# Mutations in a nanobody directed at a DUF1320 domain-containing protein

The target is a DUF1320 domain-containing protein from Burkholderiales: MPYVDQAALERRYGIEEVAQRLSMLPAGGLGDIVRDATSMIDGYLASKYALPLAQVPEALVGYACAIARYKLLGDAVTENARAQYVDAVSWLRDVAAGRVVLQQVAPVPGNSPDTVVMLAPTERLFGRSGRP

The starting nanobody, numbered sequentially rather than by an antibody scheme, is: QVQLQESGGGLVQPGGSLRLSCAASGFTISSYFMRWYRQAPGEEREFVAFITPDSDFTNYADSVKGRFTISRDNGKNTLYLQMNSLKPEDTAVYFCVAYLGYGRSSWGQGTQVTVSS

Here is the predicted structure of the unmutated complex.
């Protein structure tokens, strides 16, 4: 189940950017990018979570968009897009390590003690802003 | 078609070392997240380690961090687990796992590691 689609990219980055980059892709190129981003994300999550996720956090959709945009931009990658990609990968590594805990019904079997009983504070999912 | 075969298990004394191997056929491991899991008698399968397709990131269960090292040799299409400073609680059947995407995984049949004191 993909975490990102064209509509999500358009909402975050604008219709013009997405259309321009899609016009430069070979046929099926967006599908490949979505599959690659999804497989990458699933790879980081599978040690801690049953897939597909029962609940996909909004933060994960945002990071999936950053990953897909990075791949979509290709040789036109800006420093901003690169930074967002790096942040997304860093966040995924934190999830895999158990430093960030996703809100789910149950964790992946066989790795229970590290992730099962605690949800991370929202500041790790979205940063520390607004936290009392 | 997709097949994983573990080897290198055995009996070892506490503090000893073993190197597990997992030979893959029917696919190229360099494209996939590769993992080790283990299962002690009467217990659920437990995550041990994973390595990213490009090998630039590894992650370990807290119980093995600093003692175990996951690696791969893409030229031999083989995944490894170097296990040092072994303890009796590491006794388990160890499984090689390839994450194929979309919730699908391929599992080996396992290799027994026994650490006796």
């Amino acid at each position: 189940m993909p975490y990102v689609d064209q509509a999500a990219l358009e909402r975050r980055y604008g219709i013009e950017e997405v259309a321009q980059r899609l016009s430069m892709l070979p046929a099926g190129g967006l599908g490949d990018i979505v599959r690659d981003a999804t497989s990458m994300i699933d790879g980081y999550l599978a040690s801690k979570y049953a897939l597909p996720l029962a609940q996909v956090p909004e933060a994960l959709v945002g990071y999936a968009c950053a990953i897909a945009r990075y791949k979509l931009l290709g040789d036109a990658v800006t420093e901003n897009a690169r930074a967002q990609y790096v942040d997304a990968v860093s966040w995924l590594r934190d999830v895999a390590a158990g430093r960030v805990v996703l809100q789910q019904v149950a964790p992946v079997p066989g790795n229970s003690p590290d992730t099962v009983v605690m949800l991370a504070p929202t500041e790790r999912l979205f940063g520390r802003s607004g936290r009392p | 078609q997709v097949q994983l075969q573990e080897s290198g298990g055995g009996l070892v004394q506490p503090g000893g070392s073993l190197r597990l191997s997992c030979a893959a056929s029917g696919f190229t491991i360099s494209s996939y997240f590769m993992r080790w899991y283990r299962q002690a008698p009467g217990e659920e399968r437990e995550f041990v380690a994973f390595i990213t397709p490009d090998s630039d990131f590894t992650n370990y269960a807290d119980s093995v961090k600093g003692r175990f090292t996951i690696s791969r040799d893409n030229g031999k299409n083989t995944l490894y687990l170097q296990m040092n400073s072994l303890k009796p609680e590491d006794t388990a059947v160890y499984f090689c796992v390839a994450y194929l995407g979309y919730g699908r995984s391929s599992w080996g049949q396992g290799t027994q590691v026994t650490v006796s004191s």

All structures and binding effects described here are computational predictions, not experimental measurements.

## p.Phe57Tyr

Under p.Phe57Tyr, the predicted affinity of the binder rises. In CDR2, Phe57 rests against target Tyr44 and Arg93. Tyrosine keeps both contacts and adds a hydrogen bond to the Arg93 backbone, while a shift in pose brings binder Asn59 against target Ala96. The gain plausibly comes from adding a polar anchor without giving up the ring. This variant becomes the parent sequence.

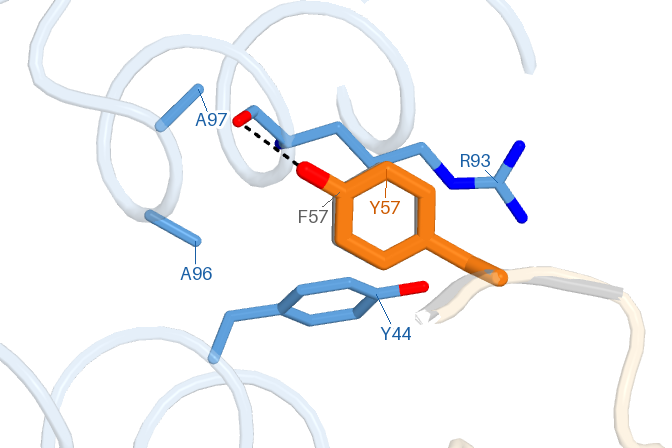
The p.Phe57Tyr site, with the old side chain in gray, the new one in orange, and target Tyr44, Arg93, Ala96 and Ala97 in blue. In every panel, a dashed line is a polar contact in that particular model; the description keeps to bonds found in a majority of the models.

## p.Tyr102Phe

If p.Tyr102Phe is made, binding is predicted to be far poorer than that of the parent sequence. Tyr102 in CDR3 lies against target Arg35, whereas the phenylalanine variant cannot be placed reliably on the target. Only a hydroxyl is removed, and the modelled contacts do not explain so large a loss.

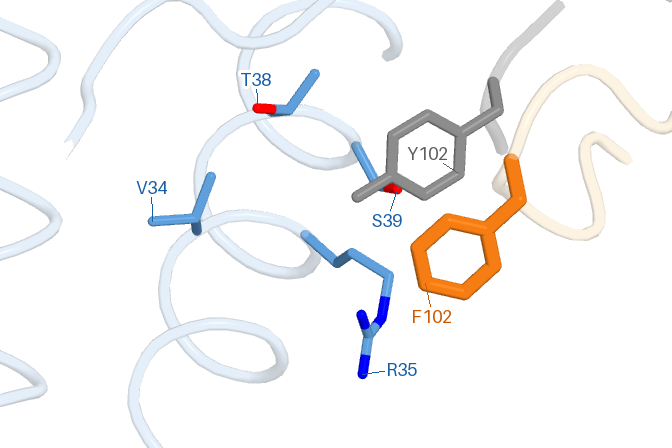
The p.Tyr102Phe site beside target Val34, Arg35, Thr38 and Ser39.

## p.Phe33Tyr

The modelled interface of p.Phe33Tyr is far worse than that of the parent sequence. Phe33 in CDR1 covers target Met40, Gly43 and Tyr44, and with tyrosine no dependable binding mode emerges. This largely nonpolar patch may offer neither room nor a partner for a hydroxyl.

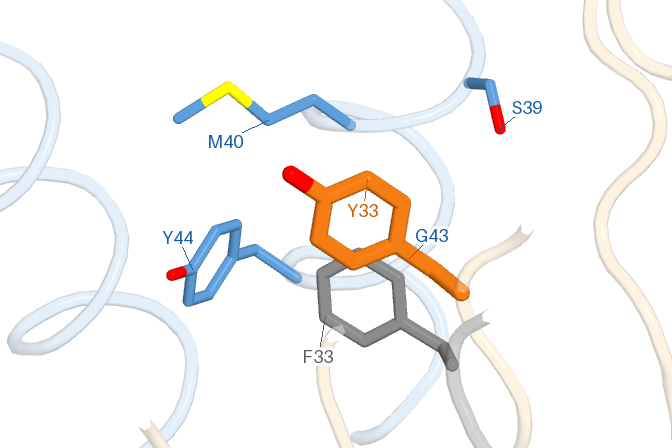
The p.Phe33Tyr site with target Ser39, Met40, Gly43 and Tyr44.

## p.Tyr99Ser

In silico, the affinity of the p.Tyr99Ser variant improves greatly over the parent sequence. Tyr99 in CDR3 hydrogen-bonds to target Asp42 and lies against Asp42 and Gly43, while serine makes no lasting target contact. The pose shifts, and binder Asn59 loses its packing against target Ala96.

Lost contacts do not explain a gain, although removing the bulky ring may let the rest of the binder settle more favorably. The mutation is carried forward.

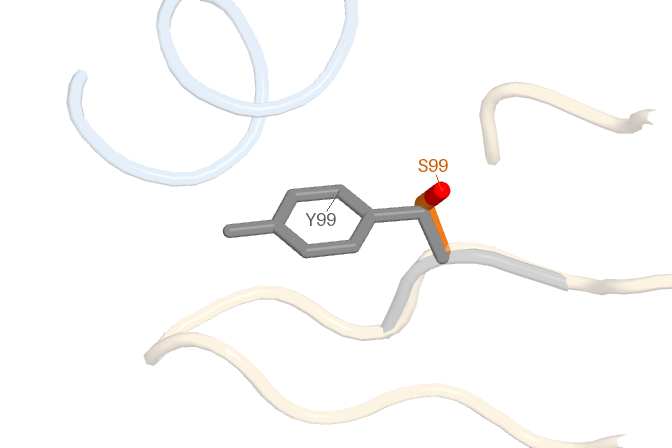
The p.Tyr99Ser site, with no target residue near enough to be drawn.

## p.Arg35Tyr/p.Tyr102Arg

With p.Arg35Tyr/p.Tyr102Arg, the nanobody is expected to be a better binder than the parent sequence. Binder Arg35 in CDR1 touches target Gly43 and hydrogen-bonds to its backbone. Tyrosine preserves that bond and leans on target Ala46 instead. In CDR3, Arg102 replaces packing against target Arg35 with a nearby like charge, which is normally unfavorable. The pose adjusts, returning binder Asn59 to target Ala96.

The chemistry points to Tyr35 as the helpful change, but this variant alone cannot separate the two. Both enter the parent sequence.

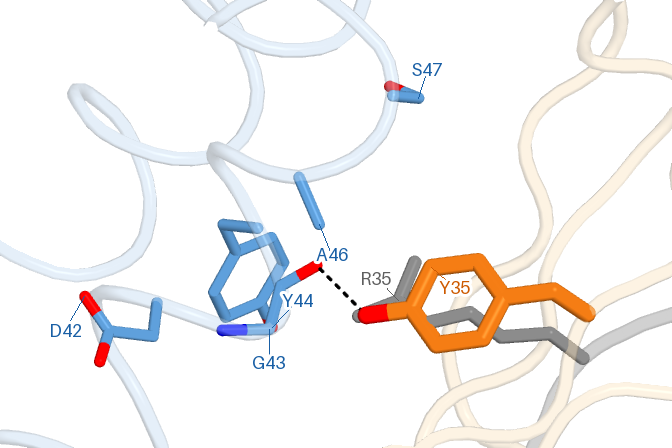
The p.Arg35Tyr site with target Asp42, Gly43, Tyr44, Ala46 and Ser47.

## p.Tyr57Gln

For p.Tyr57Gln, the affinity prediction is a steep decline from the parent sequence. Binder Tyr57 contacts target Tyr44 and Arg93 and bonds to the latter's backbone, but with glutamine the placement becomes uncertain. Since glutamine can also form hydrogen bonds, the missing feature is probably the aromatic surface.

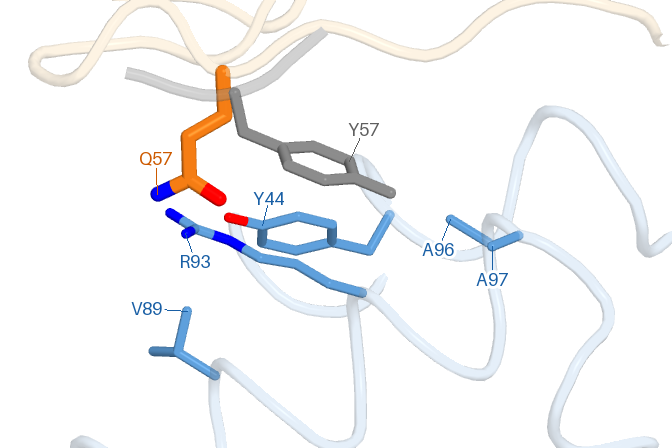
The p.Tyr57Gln site among target Tyr44, Val89, Arg93, Ala96 and Ala97.

## p.Asn59Thr

Under p.Asn59Thr, computed affinity falls far below that of the parent sequence. Asn59 in CDR2 sits against target Ala96, whereas threonine only grazes Ala96 and Ala97. The binder moves, and its Trp107 meets target Val116 without making up the loss. A side chain that branches close to the backbone may fit poorly here.

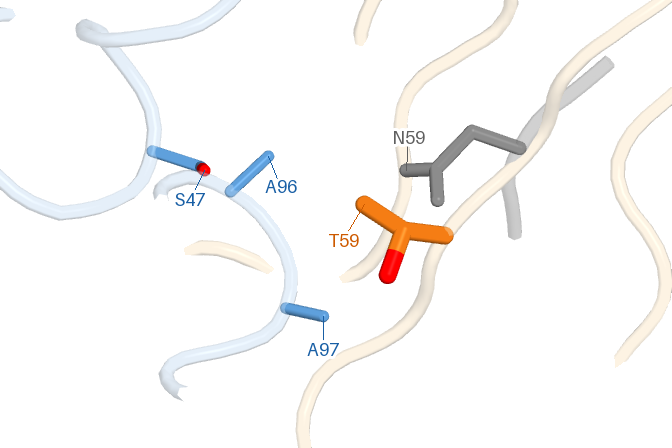
The p.Asn59Thr site near target Ser47, Ala96 and Ala97.

## p.Phe33Trp

If p.Phe33Trp is introduced, binding is expected to be much weaker than in the parent sequence. The fit of binder Phe33 against target Met40, Gly43 and Tyr44 gives way to a poorly defined complex. Glycine leaves a shallow hollow on a helix, and this one may accept a phenyl ring but not the larger indole.

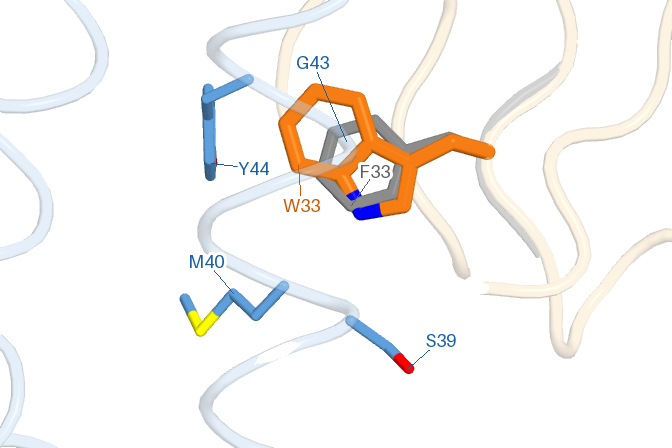
The p.Phe33Trp site facing target Ser39, Met40, Gly43 and Tyr44.

## p.Tyr57Asp/p.Arg104Asp

The predicted interface of p.Tyr57Asp/p.Arg104Asp is much worse than that of the parent sequence. Binder Asp57 still touches target Arg93 and forms a salt bridge with it, but loses the backbone hydrogen bond and the contact with target Tyr44. In the shifted pose, binder Asp56 gives up its own bridge to Arg93, so one ion pair merely replaces another.

Position 104 in CDR3 has no stable target contact before or after. Loss of the ring is the likelier cause, though the mutations are not separated.

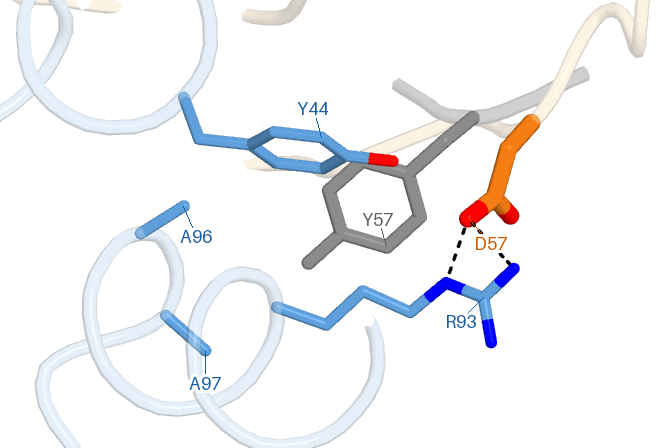
The p.Tyr57Asp site with target Tyr44, Arg93, Ala96 and Ala97.

## p.Phe33Leu

In silico, the affinity of the p.Phe33Leu variant drops sharply relative to the parent sequence. No reliable arrangement replaces the packing of binder Phe33 on target Met40, Gly43 and Tyr44. Leucine is hydrophobic but not flat, so together with the tyrosine and tryptophan results, this suggests a site that selects for both size and shape.

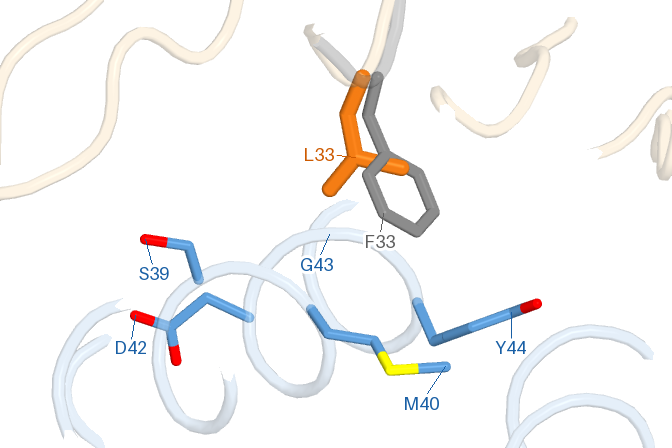
The p.Phe33Leu site beside target Met40, Asp42, Gly43 and Tyr44.

## p.Phe50Tyr/p.Arg102Lys

With p.Phe50Tyr/p.Arg102Lys, the nanobody is predicted to be a far poorer binder than the parent sequence. There, Phe50 in CDR2 nestles against target Tyr44, Ser47 and Ala96, and binder Arg102 lies near target Arg35. The variant has no well-defined position on the target. Lysine retains the positive charge, which casts suspicion on the new hydroxyl, but either mutation could contribute.

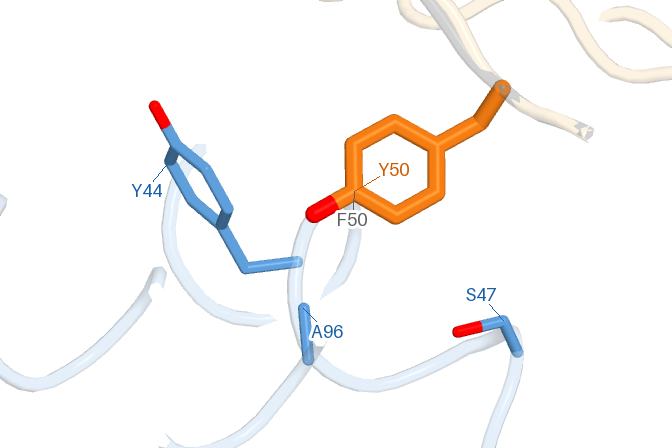
The p.Phe50Tyr site with target Tyr44, Ser47 and Ala96.

## p.Phe50Tyr/p.Ser106Asn

For p.Phe50Tyr/p.Ser106Asn, computed affinity shows a large decline from the parent sequence. The complex is again uncertain, although Ser106 in CDR3 has no persistent target contact to lose. Tyr50 is common to both double variants, which suggests, without isolating the effect, that its hydroxyl disturbs the fit against target Tyr44, Ser47 and Ala96.

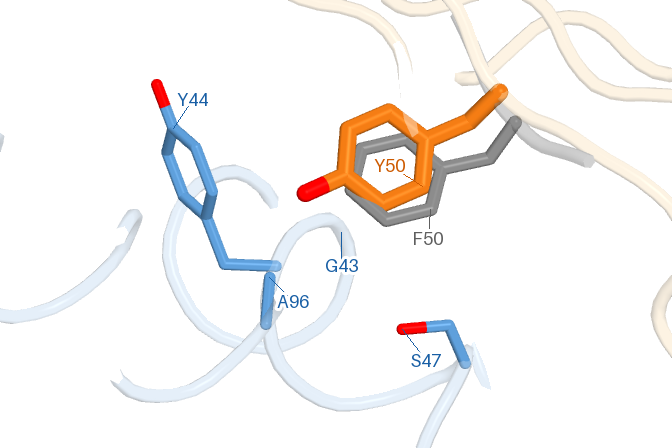
The p.Phe50Tyr site near target Gly43, Tyr44, Ser47 and Ala96.

## p.Tyr35Ile/p.Gly103Val

Under p.Tyr35Ile/p.Gly103Val, predicted affinity moves far below that of the parent sequence, and no convincing pose is found. Isoleucine cannot reproduce the side-chain hydrogen bond from binder Tyr35 to target Gly43 and may not reach target Ala46. Gly103 makes no sustained target contact, but valine could restrict the shape of CDR3. Either change may be responsible.

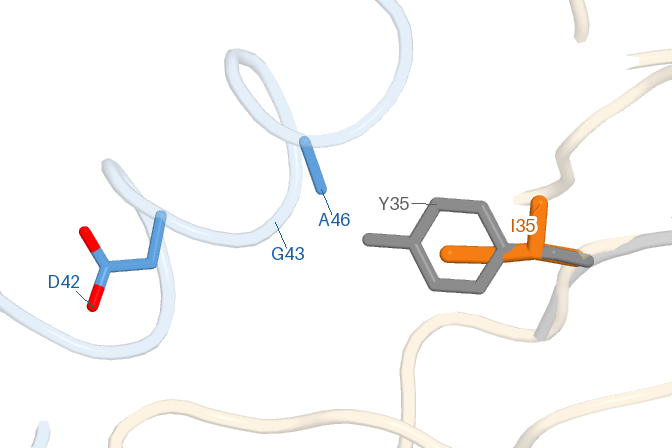
The p.Tyr35Ile site with target Asp42, Gly43 and Ala46.

## p.Asn59Gln/p.Ser105Ala

If p.Asn59Gln/p.Ser105Ala is made, modelled binding is comparable to that of the parent sequence. Binder Gln59 keeps the contact with target Ala96 and extends to Ala97. In CDR3, Ser105 only brushes target Leu125, whereas Ala105 forms a backbone hydrogen bond to target Thr122 in the altered pose. The new contacts bring no clear advantage, and neither mutation is retained.

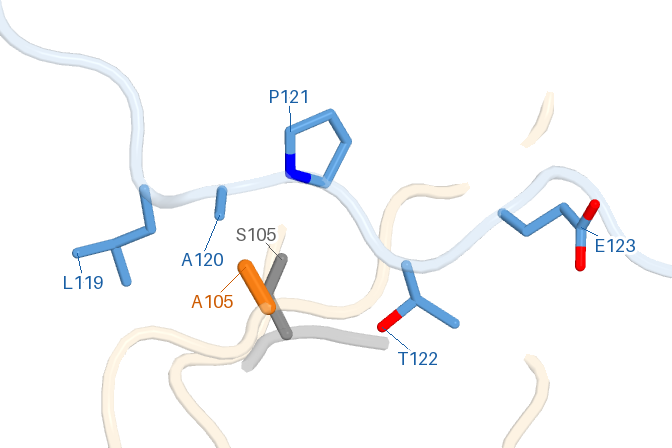
The p.Ser105Ala site alongside target Leu119 through Glu123.

## p.Arg102Tyr

The computed interface of p.Arg102Tyr is about equal to that of the parent sequence. Restoring tyrosine removes the like-charge pairing and, with a shift in pose, gives packing against target Arg35 and Thr38. Because this reversal costs little or nothing, the earlier gain from p.Arg35Tyr/p.Tyr102Arg probably belongs to binder Tyr35. The parent sequence keeps Arg102.

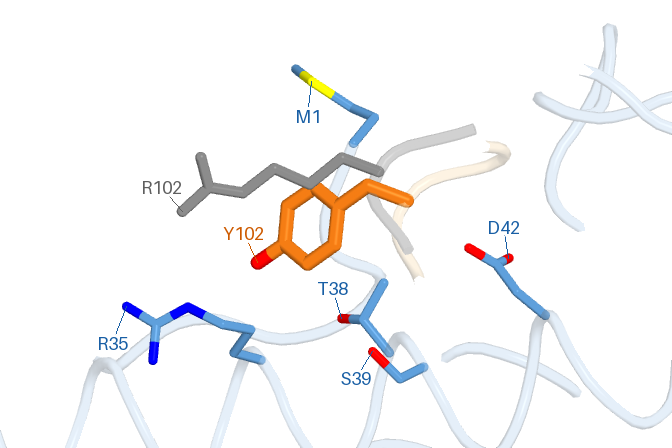
The p.Arg102Tyr site near target Arg35, Thr38, Ser39 and Asp42.

## p.Phe50Leu/p.Thr52Ser

In silico, the affinity of the p.Phe50Leu/p.Thr52Ser variant declines relative to the parent sequence. Where binder Phe50 meets target Tyr44, Ser47 and Ala96, leucine only skims Ser47. Also in CDR2, Thr52 rests on target Tyr44, which serine scarcely reaches. The pose changes and binder Asn59 leaves target Ala96. Together, the smaller side chains appear to underfill the interface.

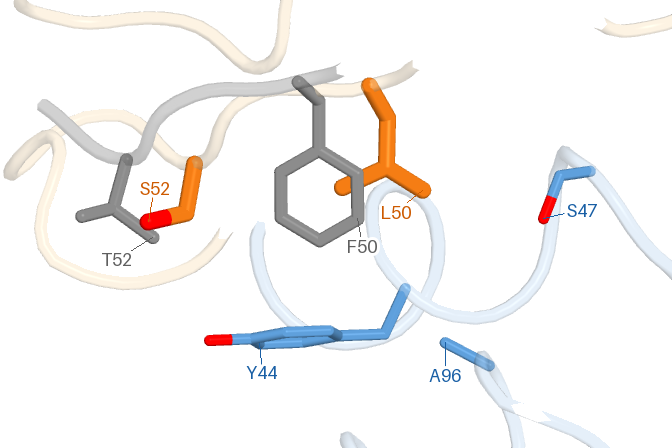
The p.Phe50Leu/p.Thr52Ser sites with target Tyr44, Ser47 and Ala96.

## p.Thr52Ala

With p.Thr52Ala, the binder is expected to be on par with the parent sequence. Alanine still lies against target Tyr44, so the threonine hydroxyl seems unnecessary. The pose shifts and the salt bridge from binder Asp56 to target Arg93 disappears, suggesting that it too is dispensable. The mutation is not carried forward.

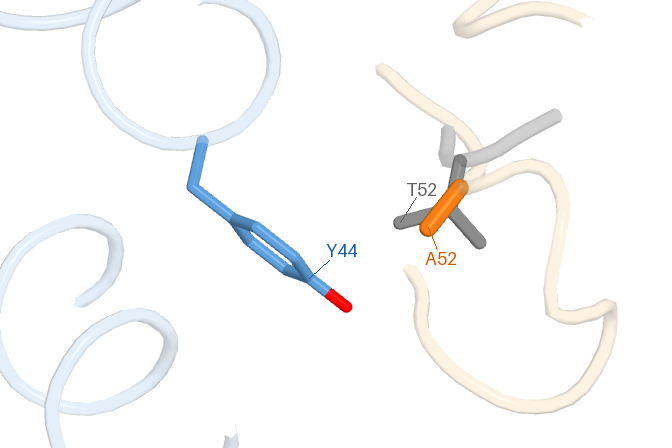
The p.Thr52Ala site beside target Tyr44.

## p.Tyr57Ile

For p.Tyr57Ile, the prediction is a large loss of affinity from the parent sequence. Isoleucine lacks the ring and hydroxyl with which binder Tyr57 engages target Tyr44 and Arg93, and the variant cannot be positioned with confidence. Hydrophobic bulk alone appears insufficient here.

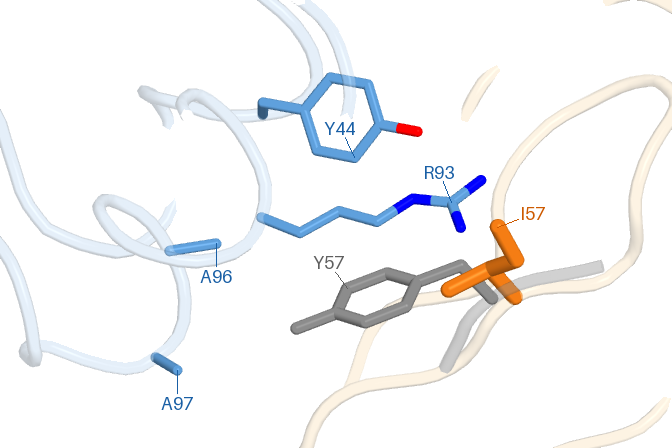
The p.Tyr57Ile site among target Tyr44, Arg93, Ala96 and Ala97.

## The resulting design and the target's preferences

The best design overall is p.Arg35Tyr/p.Phe57Tyr/p.Tyr99Ser/p.Tyr102Arg, predicted to bind far better than the starting nanobody. Its sequence is: QVQLQESGGGLVQPGGSLRLSCAASGFTISSYFMYWYRQAPGEEREFVAFITPDSDYTNYADSVKGRFTISRDNGKNTLYLQMNSLKPEDTAVYFCVASLGRGRSSWGQGTQVTVSS

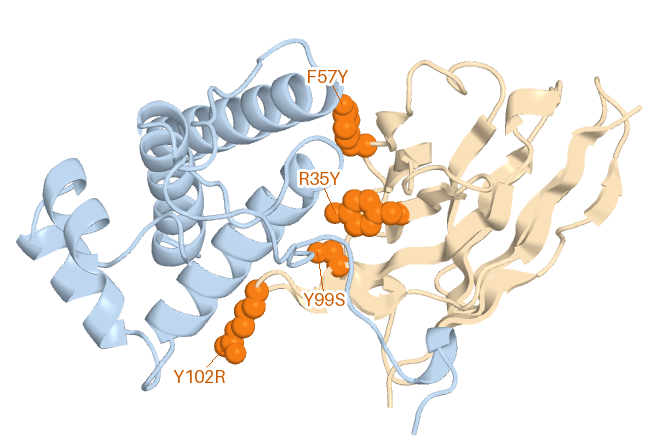
The whole final complex, with the target in pale blue, the binder in pale orange, and side chains that differ from the start as orange spheres.

The predictions favor an aromatic binder surface over the target stretch from Met40 to Ser47 and the neighboring Arg93 and Ala96. In the confidently modelled final complex, binder positions 33, 35, 50 and 57 appear to carry the interface. Phenylalanine is preferred at 33 and, on evidence from paired mutations only, at 50. Tyrosine suits 35 and 57, where it combines packing with a hydrogen bond to the target backbone. Framework Phe47 and Arg45 touch target Ser47 and Arg128, respectively, the latter despite like charges, but neither is tested.

Elsewhere in the binder, the predictions favor serine over tyrosine at 99 and an amide side chain at 59. They tolerate threonine or alanine at 52, and arginine or tyrosine at 102. They argue against nonaromatic residues at 57, threonine at 59, phenylalanine at 102, and changes to the rings at 33 and 50, even by a single hydroxyl.